# Shaping a minibinder to a bacterial heme-binding protein

A phenylalanine, the next-to-last residue of the chain, marks one edge of the site studied here. It belongs to the target, a heme-binding protein from Pseudomonadota, and lies just beyond an alanine-rich stretch of helix.

Target sequence: MCKTLAHFSAFTQLEYCGVFFPVQKEFAMFARLSSLRSVLCASTILIWSSASIAQPLLRPTLDLASARQIAAGCEAFALKQGWHMVVAIDDAAGQLLHFARMDDALPVSTGVAQLKANTAAGLRLSTRQVREAVKSNQGAQYIPGITVVAGGLPIADAHGQVIGSIGVSGGSEDQDEQCAQAGLAAISFN

Starting binder sequence: DYEYAYIPSNAEEQREFIAFFEKVFRELYGDGGASEETRRKYERKMEFYERQLKKLEEEEAAQ

Computed backbone of the complex, before any changes:
Amino acid sequence: MCKTLAHFSAFTQLEYCGVFFPVQKEFAMFARLSSLRSVLCASTILIWSSASIAQPLLRPTLDLASARQIAAGCEAFALKQGWHMVVAIDDAAGQLLHFARMDDALPVSTGVAQLKANTAAGLRLSTRQVREAVKSNQGAQYIPGITVVAGGLPIADAHGQVIGSIGVSGGSEDQDEQCAQAGLAAISFN
Amino acid sequence: DYEYAYIPSNAEEQREFIAFFEKVFRELYGDGGASEETRRKYERKMEFYERQLKKLEEEEAAQ
């Protein structure tokens, strides 16, 4: 019965397998306290160790309202320059989020703008940077869905995380890239 | 608010970017076309880009 054990627990000396004397009280009490301490230490360790739980990845991505503003900024700048651009904007996963074709844009620019956006979102680099990168691995430029023609830019948040991309086609490489940069500059004013 | 970052390689690229950033604002808003809030955001961004330029210039001078 547990009543005898209660008296046993009150002793200042250790109990020992009922055979030995007070030197063994430390072992019995220590063993019981060690057992309780082991459980508490194990719980403490488990609490500290369990702070690292696997969770779904959360990734910021560009929203439609911002994509519309970026595209509008490029289009307004292009209009002032007399350019006829196609603008494609992808989300962080490289999926088309917004598309705008200015009047009189070349038909081929429809596909090229999307390819530039896909490349910049997929590699998280400008298409101009991709051109430099493939110089050391020229086979990479032939991977389907990749272009090395400038005019694709990644869109990053304030922390440098790529949240989408813009692809522009319809002018020279520099003009396409300037239109993309103008869209990014213009939304920063809003 | 998101900030769409530009990362220059050197002070010359940063000067060219600052000139372009000013050109975009001028082309889109002209004289007096921007709201007070838009103009303040532009000025704050320009101050930031000019501080980055000064840092790049100091780094290049130390080389």

The 63-residue binder began with its N-terminal loop beside a target strand, its first helix across target Phe77, Ala182 and Ala185, and both its helices touching target Phe189. Each step made one or two replacements in the current lead, the best design up to that point. All structures and outcomes here were computed, and no affinity was measured.

## Step 1

The pair p.Thr38Leu + p.Tyr42Trp ranked worse than the starting design. Both positions lay in binder helix 2. Leu38 rested against target Phe189, which threonine had only grazed, and Trp42 kept the tyrosine's contact with that ring. Binder Val24, however, lost touch with it, so the added bulk may have shifted the packing.

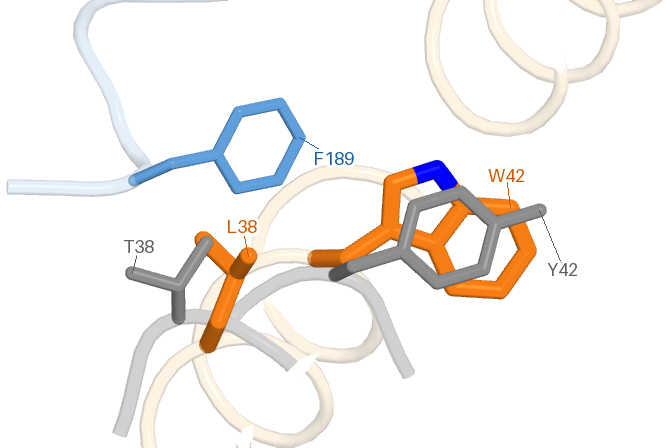
Replacements p.Thr38Leu + p.Tyr42Trp beside target Phe189, with old side chains gray, new ones orange and target residues blue. The close-ups each come from a single predicted structure, whose polar contacts are dashed; the discussion ignores those that don't recur across predictions.

## Step 2

With p.Phe20Ile + p.Glu27Asp, the modelled interaction got much stronger, and this design became the current lead. In helix 1, Ile20 kept the phenylalanine's target partners: Phe77, Gln178, Gln181 and Ala182. Position 27 moved from target Phe77 to Lys80, a more natural neighbor for an acid. Binder Ala5 also gained a backbone hydrogen bond with target Ala156. Smaller side chains perhaps let the binder seat better, though neither replacement can be credited alone.

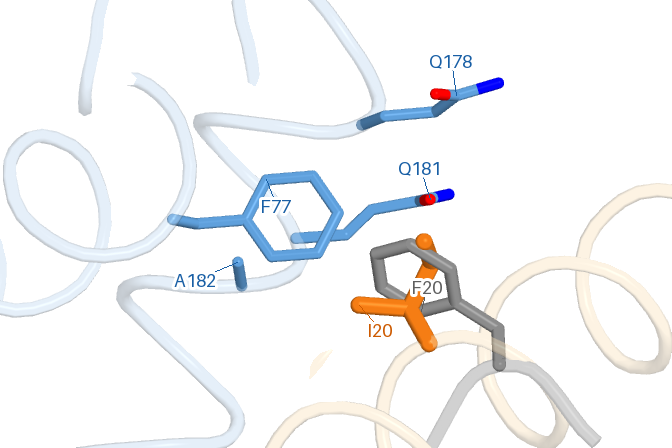
Replacement p.Phe20Ile among target Phe77, Gln178, Gln181 and Ala182.

## Step 3

The combination p.Ser9Asp + p.Val24Asn was predicted to be severely damaging. Ser9, in the binder's loop, had hydrogen-bonded to target Gln129, while Val24 had covered target Phe77, Ala182, Ala185 and Ala186. The variant could not be placed reliably on the target. A polar amide would plausibly suit that nonpolar patch poorly, but the new charge at position 9 may also have mattered.

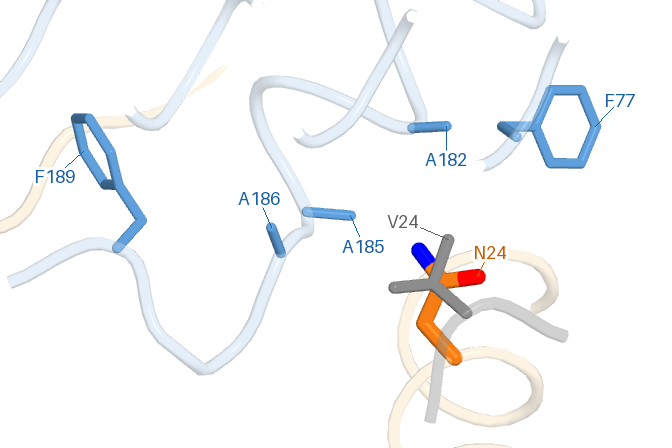
Replacement p.Val24Asn facing target Phe77, Ala182, Ala185, Ala186 and Phe189.

## Step 4

A design carrying p.Tyr6Trp + p.Phe25Ile was expected to be a far weaker binder. Trp6 retained the tyrosine's contacts with target Leu153 and Leu184 and reached Pro154, but lacked its hydrogen bond to Gln181. Ile25 still touched target Phe189, now without an aromatic ring of its own. Either loss could have contributed.

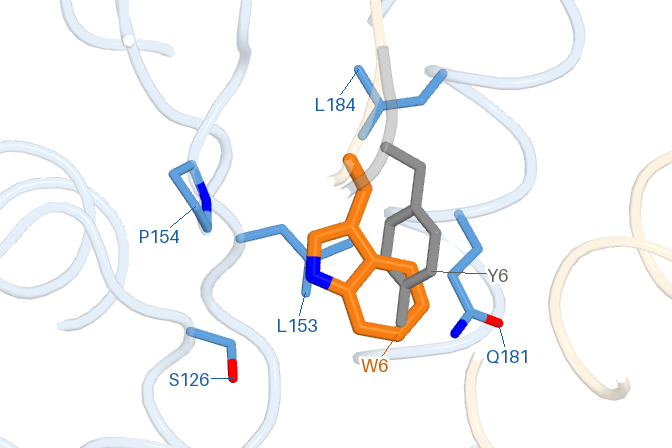
Replacement p.Tyr6Trp near target Leu153, Pro154, Gln181 and Leu184.

## Step 5

The modelled interaction got weaker with p.Phe25Ser + p.Leu28His. Binder Phe25 had lain against target Phe189, and Leu28 had brushed it. Neither polar substitute held a lasting contact, and binder Tyr29 also left the ring. Uncovering this hydrophobic side chain was the likely cost.

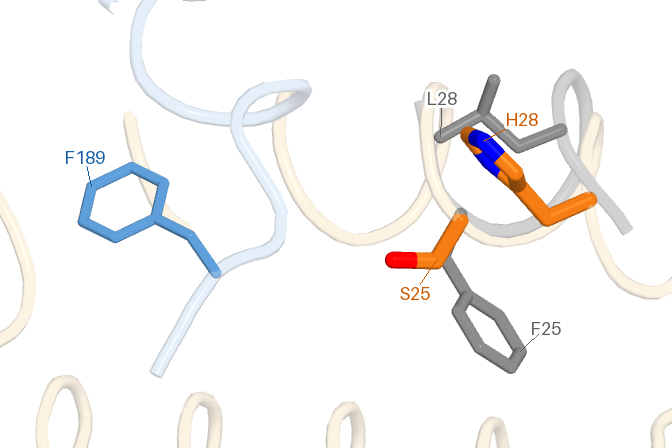
Replacements p.Phe25Ser + p.Leu28His around target Phe189.

## Step 6

Together, p.Ile20Leu + p.Phe21Trp ranked far worse than the current lead. Binder Ile20 had sat between target Phe77 and the helix bearing Ala182, and Phe21 had covered target Ala185 and Phe189. No trustworthy binding arrangement emerged afterwards. Both new residues were hydrophobic, which suggests a problem of shape or size.

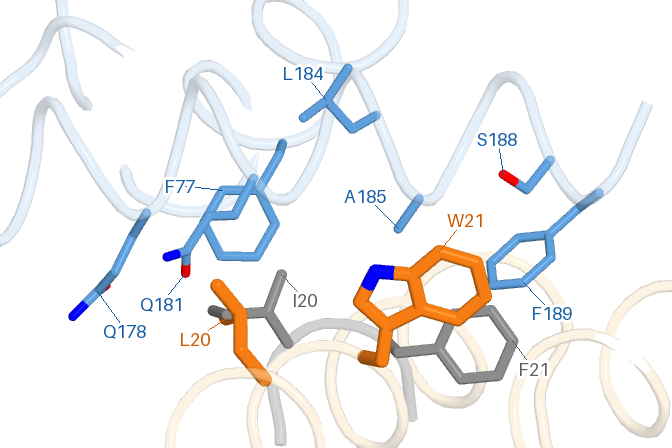
Replacements p.Ile20Leu + p.Phe21Trp with target Phe77, Gln181, Ala185 and Phe189.

## Step 7

Introducing p.Phe17Leu + p.Val24Ile was predicted to be damaging. In helix 1, Leu17 kept target Gln181 but no longer reached Ala185. Ile24, though larger than valine, lost target Ala186 while keeping Phe77, Ala182 and Ala185. Alanines offer a shallow surface, and these side chains apparently matched it less closely.

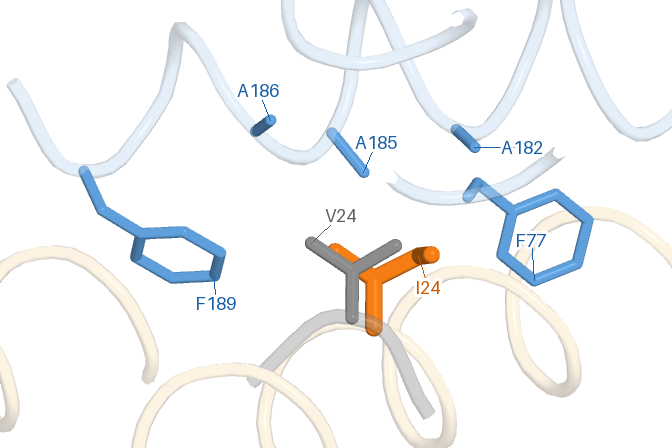
Replacement p.Val24Ile over target Phe77, Ala182, Ala185 and Ala186.

## Step 8

The variant p.Tyr6Ile + p.Phe21Tyr ranked worse. Ile6 only skimmed target Leu153, Pro154 and Leu184 and could not hydrogen-bond to Gln181, while binder Ser9 lost its bond to target Gln129. Tyr21 preserved the contacts with target Ala185 and Phe189. The looser loop was the more visible change, although the added hydroxyl at position 21 could not be excused.

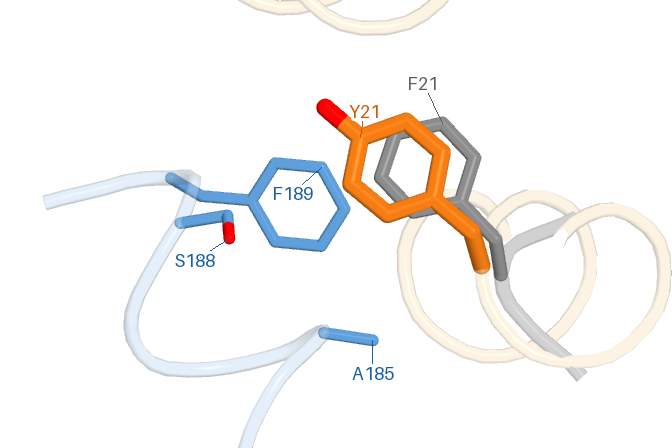
Replacement p.Phe21Tyr beside target Ala185, Ser188 and Phe189.

## Step 9

The double charge reversal p.Glu13Lys + p.Lys23Glu was predicted to be advantageous and was carried forward as the current lead. Binder Glu13 had hardly engaged the target, whereas Lys13 formed salt bridges with target Asp174 and Glu177, despite lying near the positive Arg128. Glu23 kept the lysine's contact with target Phe77 and added a salt bridge to Lys80 and a hydrogen bond to Gln81. Better charge matching along helix 1 probably explained the joint gain.

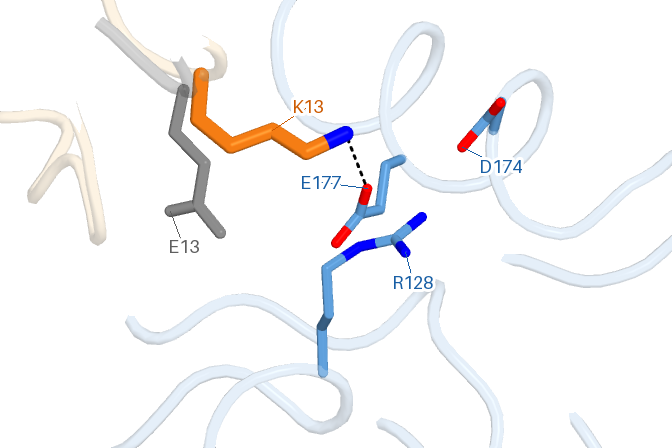
Replacement p.Glu13Lys among target Arg128, Asp174 and Glu177.

## Step 10

On its own, p.Phe21Met made the modelled interaction weaker. Methionine touched the same target residues, Ala185 and Phe189, but binder Ala5 and Ile7 lost their packing against target Ala156, and Tyr6 lost its bond to target Gln181. A rigid phenyl ring at this position may help hold the whole binder in register.

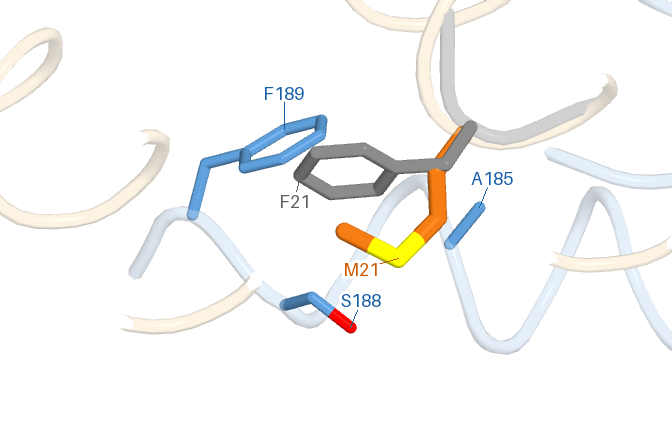
Replacement p.Phe21Met next to target Ala185, Ser188 and Phe189.

## Step 11

The single replacement p.Glu16Gln was predicted to be tolerated, leaving the current lead unchanged. Glutamine removed a like-charge approach to target Glu177 and kept the hydrogen bond to Gln181, but gave up the one to Gln178. These effects may have cancelled.

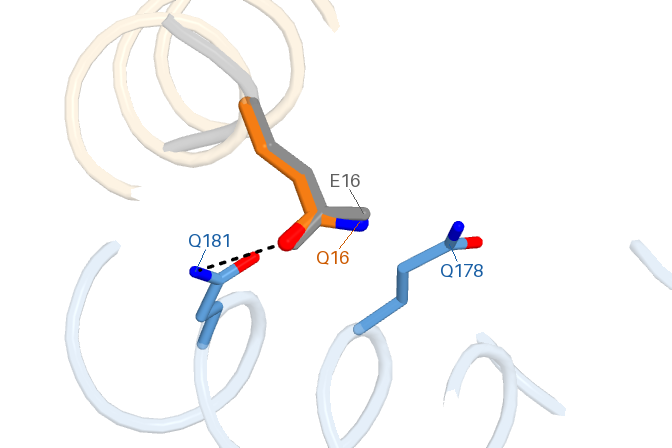
Replacement p.Glu16Gln alongside target Gln178 and Gln181.

## Step 12

At the binder's N-terminus, p.Tyr2Asp + p.Glu3Asp ranked about the same and was not kept. Asp2 gave up the tyrosine's contact with target Asp157, and Asp3 lost the backbone hydrogen bond to target Ala158. The tip of the loop evidently contributed little in this design.

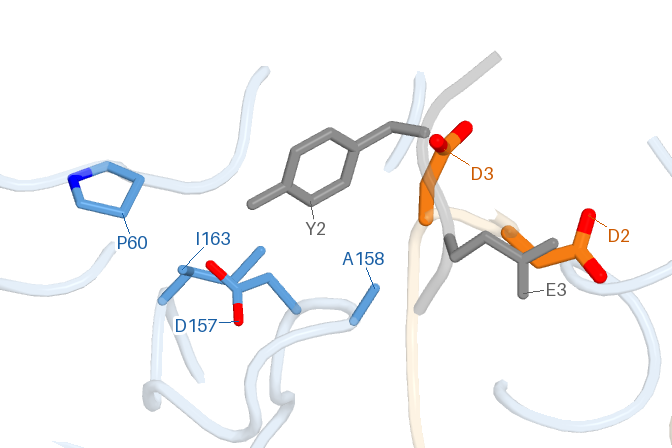
Replacements p.Tyr2Asp + p.Glu3Asp near target Asp157, Ala158 and Ile163.

## Step 13

The modelled interaction got much weaker with p.Val24Leu + p.Tyr49Lys. Leu24 kept target Ala182, Ala185 and Ala186 and extended to Phe189. In helix 2, Lys49 lost the tyrosine's faint contact with target Ser188. Binder Glu16 also came away from target Gln178. The longer leucine may have displaced helix 1, although the local contacts did not explain so large a drop.

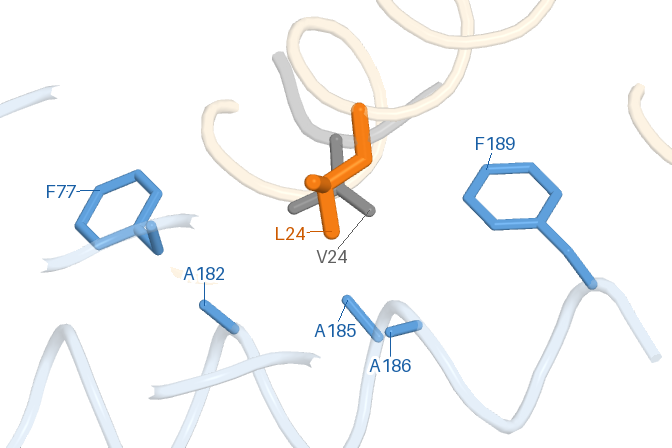
Replacement p.Val24Leu with target Ala182, Ala185, Ala186 and Phe189.

## Step 14

Restoring two starting residues, p.Ile20Phe + p.Glu23Lys, ranked far worse. Phe20 met the same target residues as isoleucine, but Lys23 lost the links to target Lys80 and Gln81. Binder Tyr6 also withdrew from target Leu153 and Gln181. This agreed with steps 2 and 9, without separating the effect of bulk from that of charge.

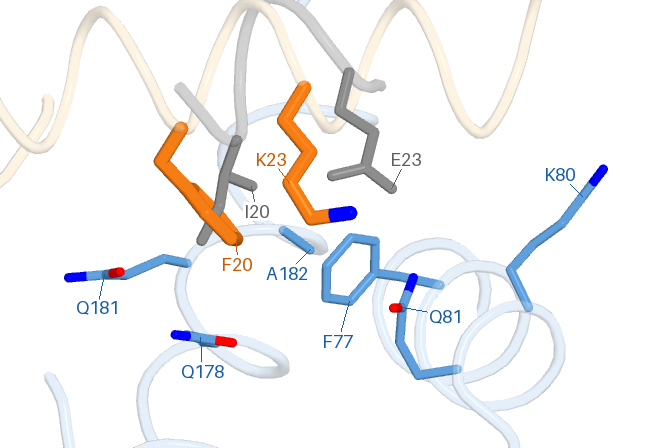
Replacements p.Ile20Phe + p.Glu23Lys facing target Phe77, Lys80, Gln81 and Ala182.

## Step 15

The pair p.Phe17Lys + p.Leu28Ser was predicted to be strongly damaging. Lys17 lost target Ala185 and scarcely reached Gln181, while Ser28 left target Phe189. The binder's loop also lost its backbone bonds to target Ala156 and Ala158. Removing hydrophobic support from helix 1 seems to have unsettled distant contacts too.

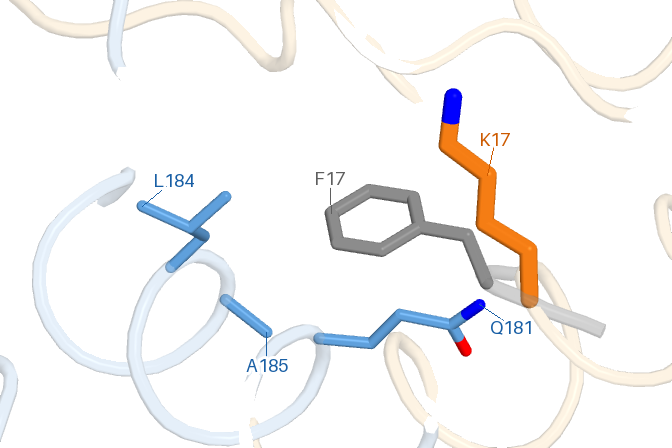
Replacement p.Phe17Lys near target Gln181, Leu184 and Ala185.

## Step 16

With p.Glu16Asp + p.Phe25Tyr, the design ranked about level, and the current lead stayed. The shorter Asp16 lost the hydrogen bonds to target Gln178 and Gln181, suggesting that they were dispensable. Tyr25 maintained the aromatic contact with target Phe189, apparently with room for its hydroxyl.

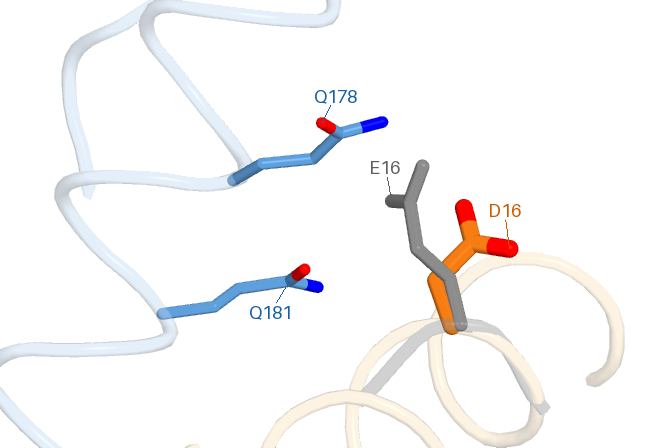
Replacement p.Glu16Asp beside target Gln178 and Gln181.

## Step 17

The combination p.Glu3Tyr + p.Lys45Arg was predicted to be tolerated but was not adopted. Tyr3 kept the backbone bond to target Ala158 and added packing there. Arg45, in helix 2, hydrogen-bonded to the backbone of target Ser188, which lysine had simply touched. These peripheral contacts brought no clear benefit.

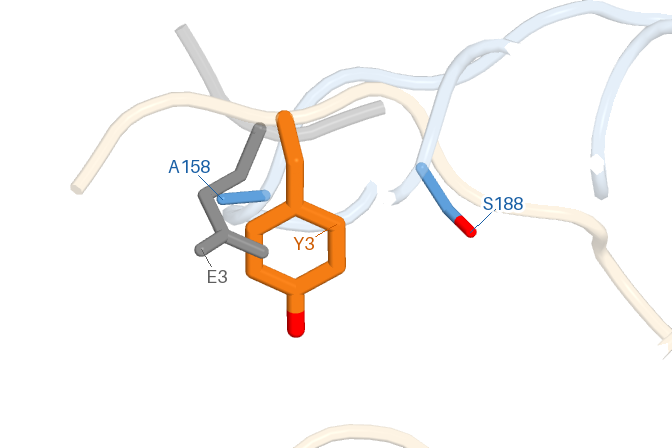
Replacement p.Glu3Tyr, shown with target Ala158 and Ser188.

## Step 18

With p.Tyr4Ile alone, the design was expected to be a stronger binder and became the current lead. Binder Tyr4 had touched target Leu62, Ser66, Ile163 and Ile187, with a hydrogen bond to Ser66. Ile4 nestled against target Ile70 and Ile187, and binder Tyr2 gained hydrogen bonds to target Asp63. Some contacts disappeared, including the bridge from binder Lys13 to target Asp174. A compact aliphatic residue probably suited this hydrophobic spot and let the loop resettle.

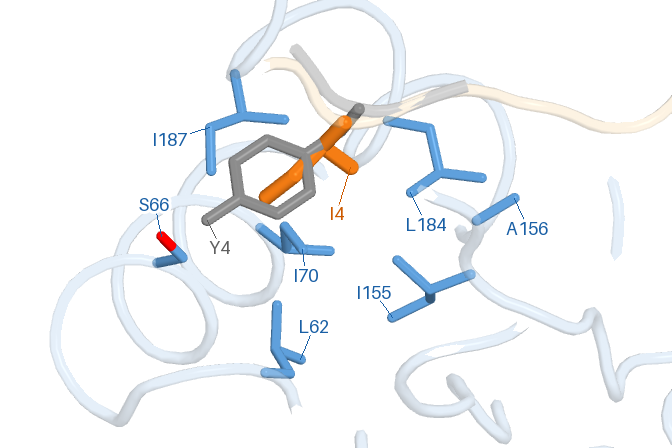
Replacement p.Tyr4Ile among target Leu62, Ser66, Ile70 and Ile187.

## What this target wants

The best design overall carried p.Tyr4Ile + p.Glu13Lys + p.Phe20Ile + p.Lys23Glu + p.Glu27Asp. It ranked far better than the start, and its interface was predicted with confidence.

Final binder sequence: DYEIAYIPSNAEKQREFIAIFEEVFRDLYGDGGASEETRRKYERKMEFYERQLKKLEEEEAAQ

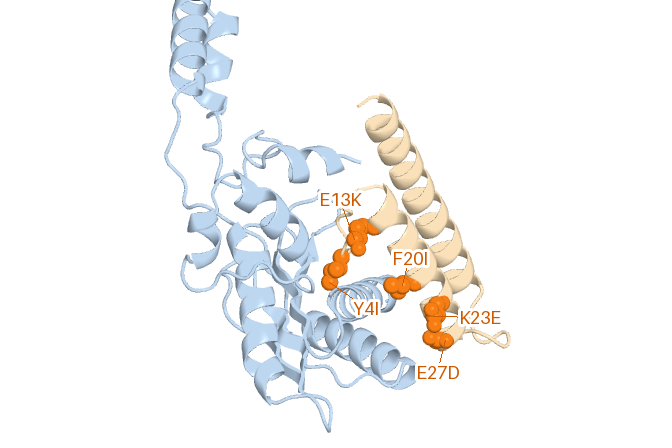
The final complex, with the target pale blue, the binder pale orange and side chains that differ from the start as orange spheres.

The predictions favor a closely fitted hydrophobic face on binder helix 1: Phe17 and Phe21 over target Ala185, and compact Ile20 and Val24 by target Ala182. Around target Phe189, they favor an aromatic ring at binder position 25 and leucine at 28. Complementary charges flank this face, with binder Lys13 toward target Glu177, and Glu23 and Asp27 toward target Lys80.

In the binder's loop, the models favor isoleucine at position 4, backbone pairing of Ala5 with target Ala156, and Tyr6 reaching target Leu153, Leu184 and Gln181. Binder positions 3, 16 and 45 appeared permissive.

The predictions argue against polar residues at binder positions 17, 24, 25 and 28, extra bulk at 20, 21 and 24, and a positive charge at 23. Apart from those at positions 4, 16 and 21, these preferences rest entirely on paired replacements, so they are less certain residue by residue.